Interviewer: The target is a peroxiredoxin from Dictyobacter, and the chain shown may be one domain of it: MHMQMNVQAKLDSALRFNIDTGTGHSLILDTDEPDSGEESAGPCPMELLLSALAGCAGIEIMTILRKMKQDIHDYAIEAHGEKVPQPPHIFHTITVEHHFTGSNIHADAIQRAISLVEKRYCSVGLMIDQTTQITHTFSIQNM
The binder to be changed is a 72-residue minibinder: GEVLTEDSTAAEKVDAFAAALDDPGFDPKENEDIVYAWIDAWIRSDIDPEDDSPEVVELARLFTETTERLLQ

Predicted structure:
């Protein structure tokens, strides 16, 4: 386990940043308000925050469910954030929707995995929930 | 039951976990720190979740039952 984690963000052009992670990956971060007629080149910072939450929760939930022998064939997550109306417009609430497809998936196993993640295992969620209400919901498609 | 230390192996932690679950005097809610240490060890173990040997299936059952009792 690494106790330190580092990223480097470097201005590329306009307000676009090229980010290199300490794990050796790159992504482009851009403004959500590009100039007229231009398309953004990547996600905005608040979208990366939602993505980090969905990914952290998803990794931990999937790990736990596999240890519980749940047979998950497909797993998709949606995260929906609602901002306060006053600047700097932080998220007041985030809803995270978990969609599972598989065989013999048990709803109580998913609820237990979500509870463990909320209480202990999703570090991103534990940081964010200091200022933002996070709610998890799920659906199951058993084949 | 065995006494868990920070030097205990993952297998020793799992064996102590199974023994504690069978002890009728053991209350997971009165021992949350110890129980979460066992859950941590299971979640982070190198045990292959696709391993269907009887031992691993039994450990998965114990993990499930203990999280159920802890989260009630």
């Amino acid at each position: 386990m690494h106790m330190q984690m580092n990223v480097q963000a470097k201005l590329d052009s306009a307000l676009r940043f090229n980010i290199d992670t300490g794990t050796g990956h790159s992504l482009i971060l851009d403004t959500d308000e590009p100039d007229s007629g231009e398309e953004s080149a990547g996600p905005c910072p608040m979208e990366l925050l939602l993505s980090a939450l969905a990914g952290c929760a998803g990794i931990e939930i999937m790990t736990i469910l596999r240890k519980m022998k749940q047979d998950i064939h497909d797993y998709a997550i949606e995260a929906h954030g609602e901002k306060v109306p006053q600047p700097p417009h932080i998220f007041h609430t985030i809803t995270v929707e978990h969609h599972f497809t598989g065989s013999n998936i048990h709803a109580d196993a998913i609820q237990r995995a979500i509870s463990l993640v909320e209480k202990r295992y999703c570090s991103v969620g534990l940081m964010i929930d200091q200022t933002t209400q996070i709610t998890h919901t799920f659906s199951i498609q058993n084949m | 039951g065995e006494v868990l230390t920070e030097d205990s192996t993952a297998a020793e932690k799992v064996d102590a976990f199974a023994a504690a679950l069978d002890d009728p005097g053991f209350d997971p809610k009165e021992n949350e720190d110890i129980v979460y240490a066992w859950i941590d060890a299971w979640i982070r173990s190198d045990i292959d979740p696709e391993d269907d040997s009887p031992e691993v299936v039994e450990l998965a059952r114990l993990f499930t039952e203990t999280t159920e009792r802890l989260l009630q």
Structures and verdicts on binding alike are computed here, and none comes from a measurement. The first mutation is D to L at position 52, in the loop between the binder's helices 2 and 3. Should it be avoided?

Designer: Yes, predicted binding drops by a large margin, so the starting sequence remains the working design. D52 forms a salt bridge with the target's K69. In the L52 mutant the model no longer settles on a reliable placement, so there are no new contacts to read. The likely reason is that leucine has neither the charge nor the polarity to pair with a lysine.

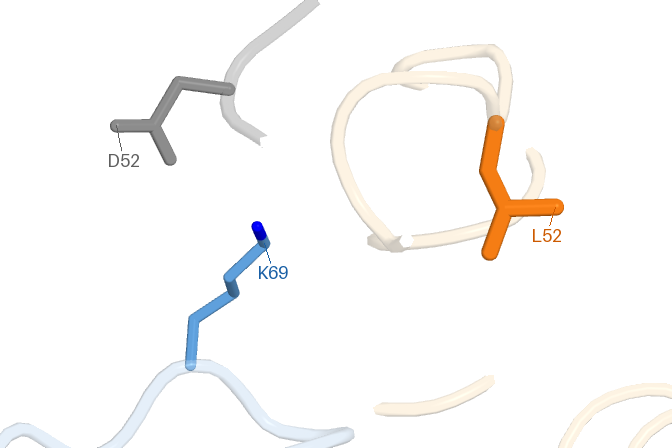
D52L, with the old side chain in gray, the new one in orange and the target's K69 in blue, the mutant being laid onto the earlier design's pose. Only one of the repeated predictions is pictured each time, with dashes for its possible hydrogen bonds; only those that persist from model to model count as bonds in the text.

Interviewer: Next is Y to E at position 36, in helix 2 of the binder. Is its effect on affinity positive, negative or null?

Designer: Negative, and strongly so by prediction; the working design is unchanged. Y36 rests against the target's R120. With E36 the predicted complex loses any dependable pose. Glutamate could in principle attract an arginine, but that evidently doesn't make up for the tyrosine. I infer that the broad aromatic surface is what matters here.

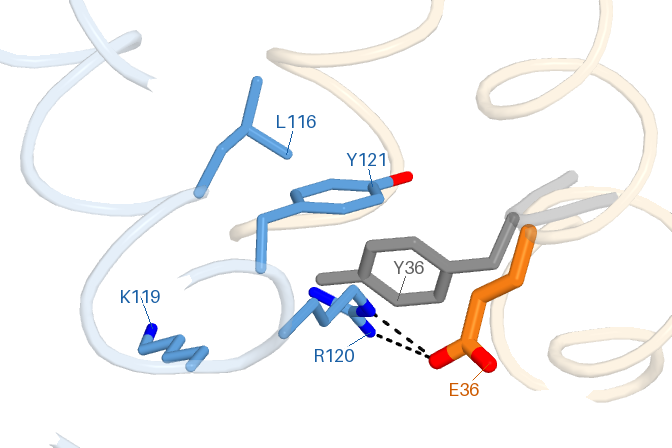
Y36E beside the target's L116, K119, R120 and Y121.

Interviewer: Now P to F at position 28, in the loop before helix 2. Is this mutant expected to keep, gain or lose binding to the target?

Designer: It is likely to gain binding, with a large predicted improvement, so F28 is carried forward in the working design. Yet neither P28 nor F28 holds a lasting contact with the target. Two contacts appear elsewhere: the binder's P49 now also touches K67, and its T67 hydrogen-bonds to R112. Those are modest changes, and the contacts don't really explain a gain of this size.

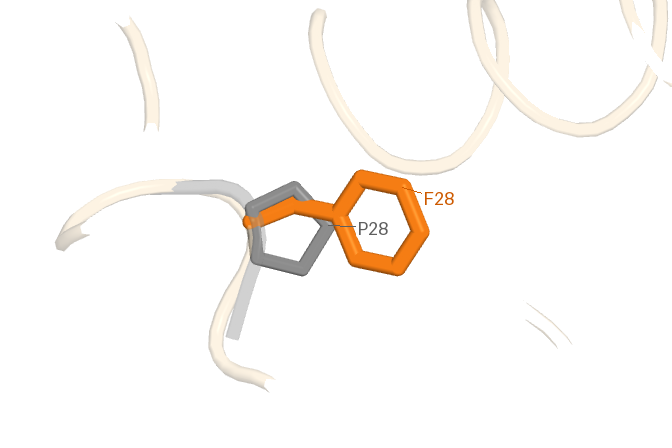
P28F in the binder's loop, with no target residue close enough to be drawn.

Interviewer: On that background, E to K at position 6, in the loop near the start of the chain. Should it be avoided?

Designer: No, it is predicted to improve binding, by a clear but smaller step than the last. K6 joins F28 in the working design. Neither the glutamate nor the lysine keeps a steady contact with the target, so the interface offers no reason for the gain.

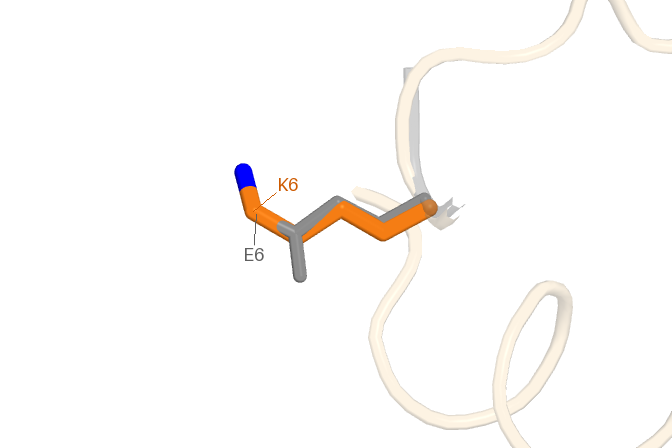
E6K near the start of the binder, with no target residue close enough to be drawn.

Interviewer: Then E to R at position 50, in the loop between helices 2 and 3. Is the effect on affinity positive, negative or null?

Designer: Negative, with a large predicted loss, so E50 stays. E50 makes a salt bridge with the target's R66. R50 instead lies against K69 and hydrogen-bonds to its backbone. Y36 gains a contact with Y121, but the salt bridge from D52 to K69 disappears, as does D51's backbone hydrogen bond to the same lysine. This stretch of the target is rich in positive charge, so a positive side chain probably meets repulsion where a negative one is welcome.

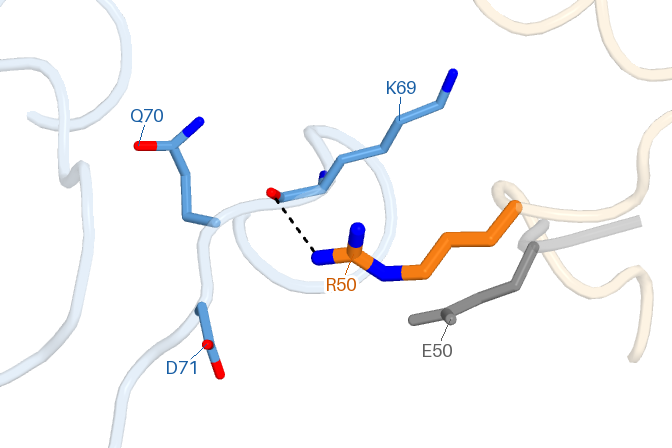
E50R beside the target's K69, Q70 and D71, with the old binder laid onto the new pose.

Interviewer: Back to position 52, this time D to N. Is this mutant expected to keep, gain or lose binding?

Designer: It is likely to keep it, as the prediction barely moves. The mutation is not adopted, and D52 stays in the working design. The salt bridge with K69 gives way to a hydrogen bond from N52 to the same lysine. Set beside the failure of leucine, this suggests that position 52 needs a polar partner for K69 more than it needs a full negative charge.

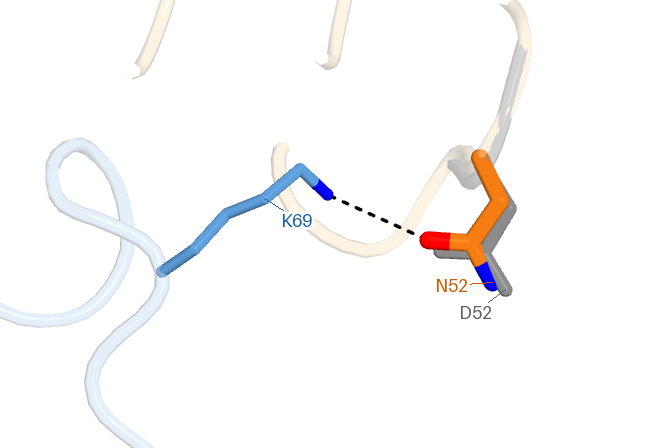
D52N beside the target's K69.

Interviewer: In helix 3, E to Y at position 68. Should it be avoided?

Designer: Not necessarily; it's neutral by prediction, and the working design keeps E68. The glutamate packs against the target's R112 and forms a salt bridge with it. Y68 gives up the salt bridge but still packs on R112, and it touches D108 as well. The aromatic surface may make up for the lost charge pairing.

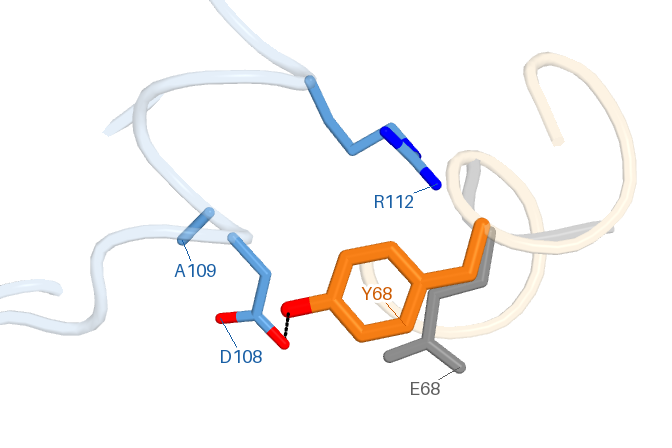
E68Y beside the target's D108, A109 and R112.

Interviewer: Two mutations together now: W to D at position 42, in helix 2, and L to E at position 71, near the end of helix 3. Is the combined effect on affinity positive, negative or null?

Designer: Negative, and the predicted drop is large, so both original residues stay. W42 packs on K67 and hydrogen-bonds with it, through its own backbone and through its side chain to the lysine's backbone. L71 packs on R112, S115 and L116. With both changed, the model gives no trustworthy pose. Small or charged acids probably can't replace these large nonpolar surfaces, even with basic residues nearby. The two were changed together, so the blame can't be divided.

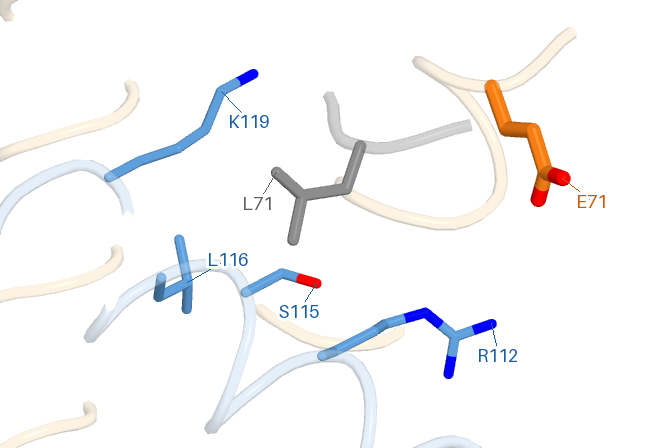
L71E from the W42D, L71E mutant, beside the target's R112, S115, L116 and K119, laid onto the earlier design's pose.

Interviewer: Another pair, both in the loop between helices 2 and 3: S to P at position 45 and D to Y at position 51. Is this mutant expected to keep, gain or lose binding?

Designer: It is likely to lose binding, and heavily, so the working design doesn't change. S45 and D51 each hold the target through a backbone hydrogen bond, S45 to K67 and D51 to K69. In the double mutant no pose can be relied on. A rigid proline and a bulky tyrosine may both disturb a loop that works through its backbone, but this mutant can't say which does the harm.

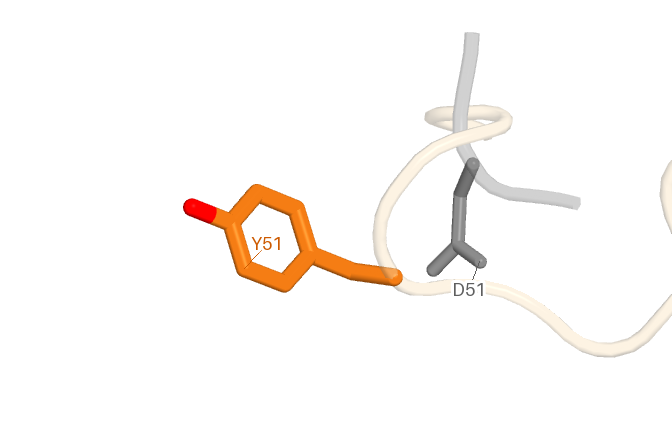
D51Y from the S45P, D51Y mutant, with no target residue close enough to be drawn.

Interviewer: Position 45 again, with S to K alone. Should it be avoided?

Designer: Yes, predicted binding falls a long way, and S45 stays. The backbone hydrogen bond to K67 survives in K45, so its loss can't be the cause. What goes is the contact of P49 with K67 and that of V57 with K69. A likely reason is that a long, positive side chain is a poor neighbor for the target's own lysine.

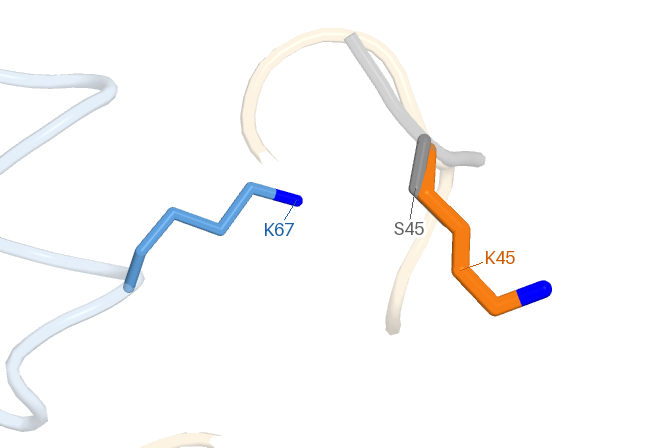
S45K beside the target's K67.

Interviewer: Next, P to N at position 49, in the same loop, together with E to D at position 68, in helix 3. Is the effect on affinity positive, negative or null?

Designer: Negative, a plain predicted loss though not among the largest, so P49 and E68 remain. P49 packs on R66 and K67 and has a backbone hydrogen bond to K69. N49 keeps the R66 contact and that hydrogen bond, but it trades packing on K67 for a hydrogen bond to it. D68 retains both the packing and the salt bridge with R112. Nearby, W42 loses its backbone hydrogen bond to K67. Suspicion leans toward losing the proline's nonpolar surface, but no mutant tests P49N alone.

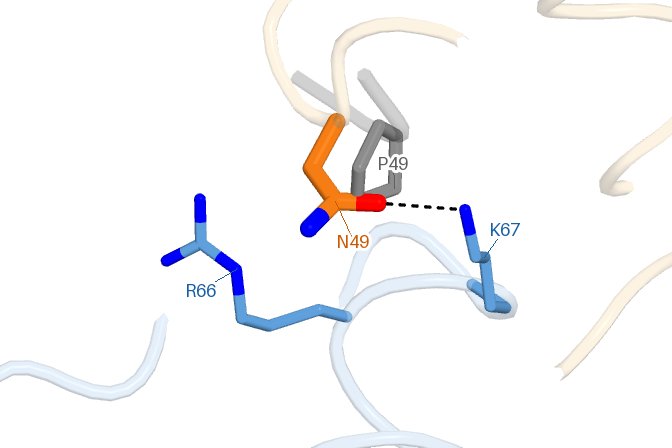
P49N from the P49N, E68D mutant, beside the target's R66 and K67.

Interviewer: Two changes in helix 2: I to E at position 34 and W to L at position 38. Is this mutant expected to keep, gain or lose binding?

Designer: It is likely to gain binding, by a clear predicted step, so E34 and L38 both enter the working design. None of the four side chains, old or new, has a steady contact with the target. The one visible change is that Y36, which sits between them, now also packs on Y121. That may help, but it is thin evidence, and the two mutations can't be separated.

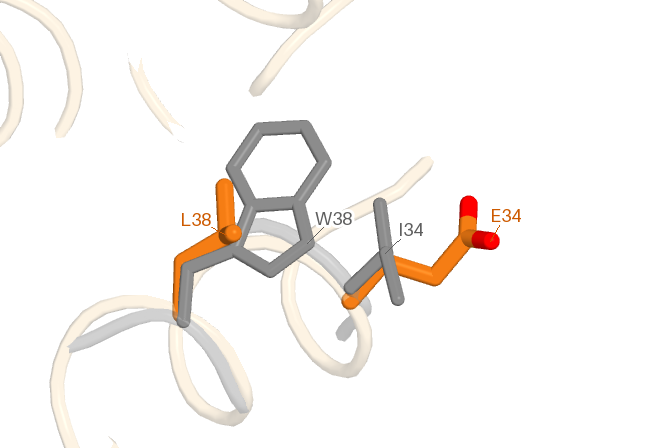
I34E and W38L in helix 2 of the binder, with no target residue close enough to be drawn.

Interviewer: Position 68 once more, now E to R. Should it be avoided?

Designer: Not necessarily; the prediction is neutral, and E68 is kept. R68 faces the target's R112, so the salt bridge is gone, yet the packing on R112 persists. Tyrosine was neutral here too, so the charge pairing at this position seems to add little on balance.

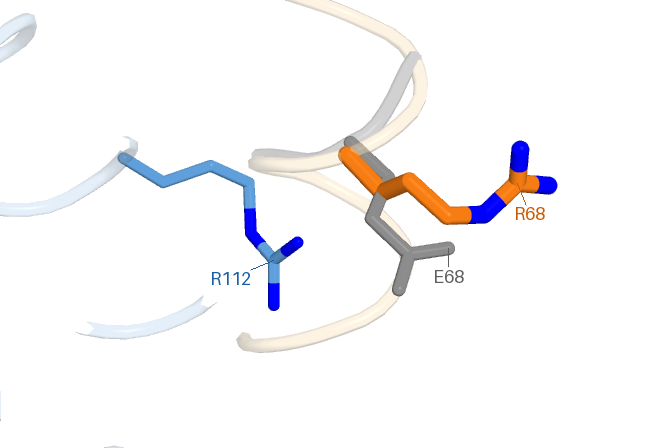
E68R beside the target's R112.

Interviewer: In helix 2, I to L at position 39. Is the effect on affinity positive, negative or null?

Designer: Null, as far as the prediction can tell, and I39 stays. The isoleucine packs on Y121. L39 has only a light touch on Y121 and L116, and Y36 loses its contact with L116. Similar size and the same nonpolar character probably explain why so little changes overall.

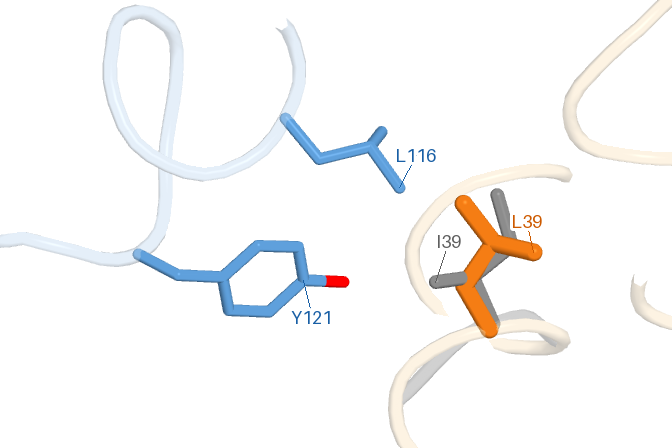
I39L beside the target's L116 and Y121.

Interviewer: A pair again: D to E at position 33, in helix 2, and V to I at position 57, in helix 3. Is this mutant expected to keep, gain or lose binding?

Designer: It is likely to keep it, with no real shift predicted, so neither mutation is adopted. D33 is only loosely near the target's R120, while the longer E33 forms a salt bridge with it. V57 grazes K69, and the larger I57 packs on it. Against that, Y36 loses its contact with L116. The added contacts bring no predicted gain, a reminder that counting them isn't enough.

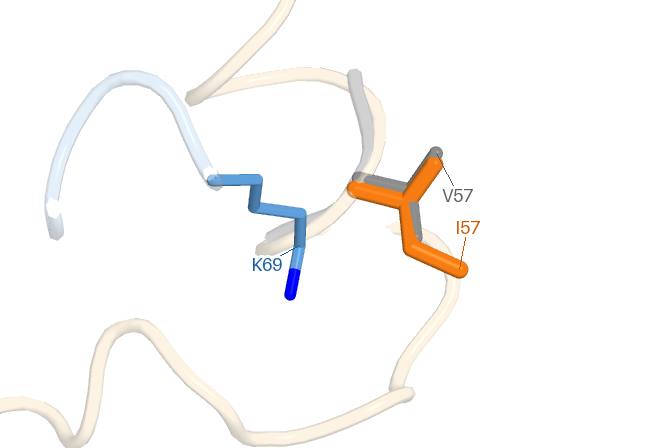
V57I from the D33E, V57I mutant, beside the target's K69.

Interviewer: And two prolines: E to P at position 50, in the loop, and A to P at position 60, in helix 3. Should they be avoided?

Designer: Yes, at least together, since predicted binding drops severely; the working design keeps E50 and A60. E50 sits lightly near R66 and K69, and P50 has no steady contact. P60 still packs on K69 and adds M68, so lost contact at position 60 isn't the problem. P49, however, loses its packing on R66 and its backbone hydrogen bond to K69. Proline tends to disrupt helices, which may count against P60, but the two effects can't be told apart.

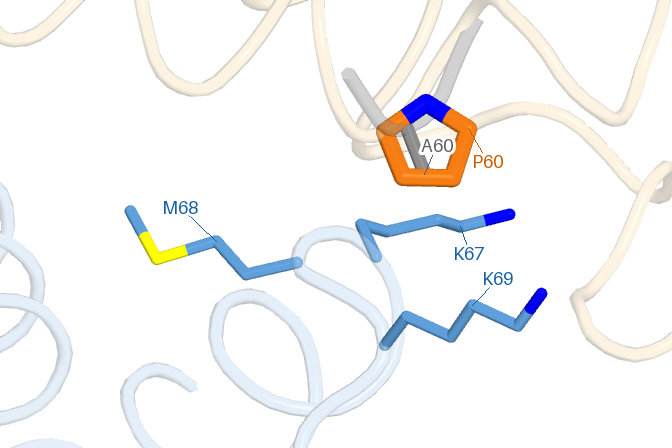
A60P from the E50P, A60P mutant, beside the target's K67, M68 and K69.

Interviewer: Which sequence comes out best overall?

Designer: The one carrying E6K, P28F, I34E and W38L, predicted to bind far better than the start: GEVLTKDSTAAEKVDAFAAALDDPGFDFKENEDEVYALIDAWIRSDIDPEDDSPEVVELARLFTETTERLLQ

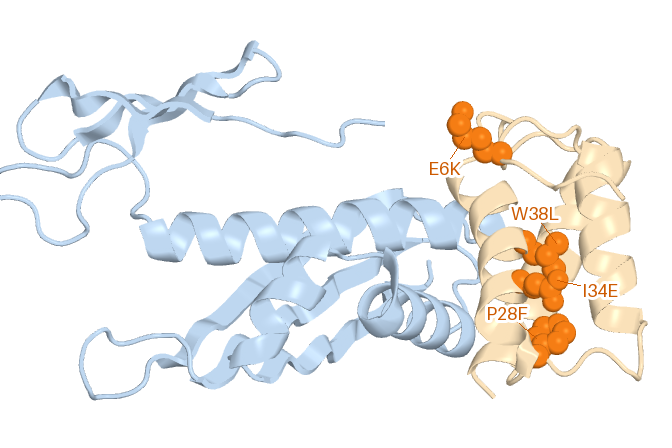
The whole final complex, with the target in pale blue, the binder in pale orange and the side chains that differ from the start as orange spheres.

Interviewer: So what does this target want from a binder?

Designer: The predictions favor three things. The first is nonpolar and aromatic surface from the helices: a tyrosine at 36 against L116, R120 and Y121, and isoleucine or leucine at 39. W42 and L71 look important too, though they were only tested together. I43 and F63 also pack on the target, but were never varied.

The second is a loop, from S45 to D52, that suits the basic patch of R66, K67 and K69. Position 52 wants a polar side chain that can pair with K69, either aspartate or asparagine. Position 45 favors the small serine over lysine, and position 50 favors glutamate over arginine. P49 is probably best left alone, though that rests on a paired mutant.

The third is restraint. The predictions speak against added positive charge in that loop, against a nonpolar residue at 52, and against an acid in place of Y36. Prolines at 45, 50 and 60 appear only in mutants that fail badly, always beside a second mutation, so they are suspects rather than proven faults. Position 68 is forgiving: tyrosine and arginine do about as well as glutamate.

Finally, all the predicted gains come from positions without steady target contact: 6, 28, and 34 with 38. The contacts don't explain why, but such positions deserve testing as well as the interface.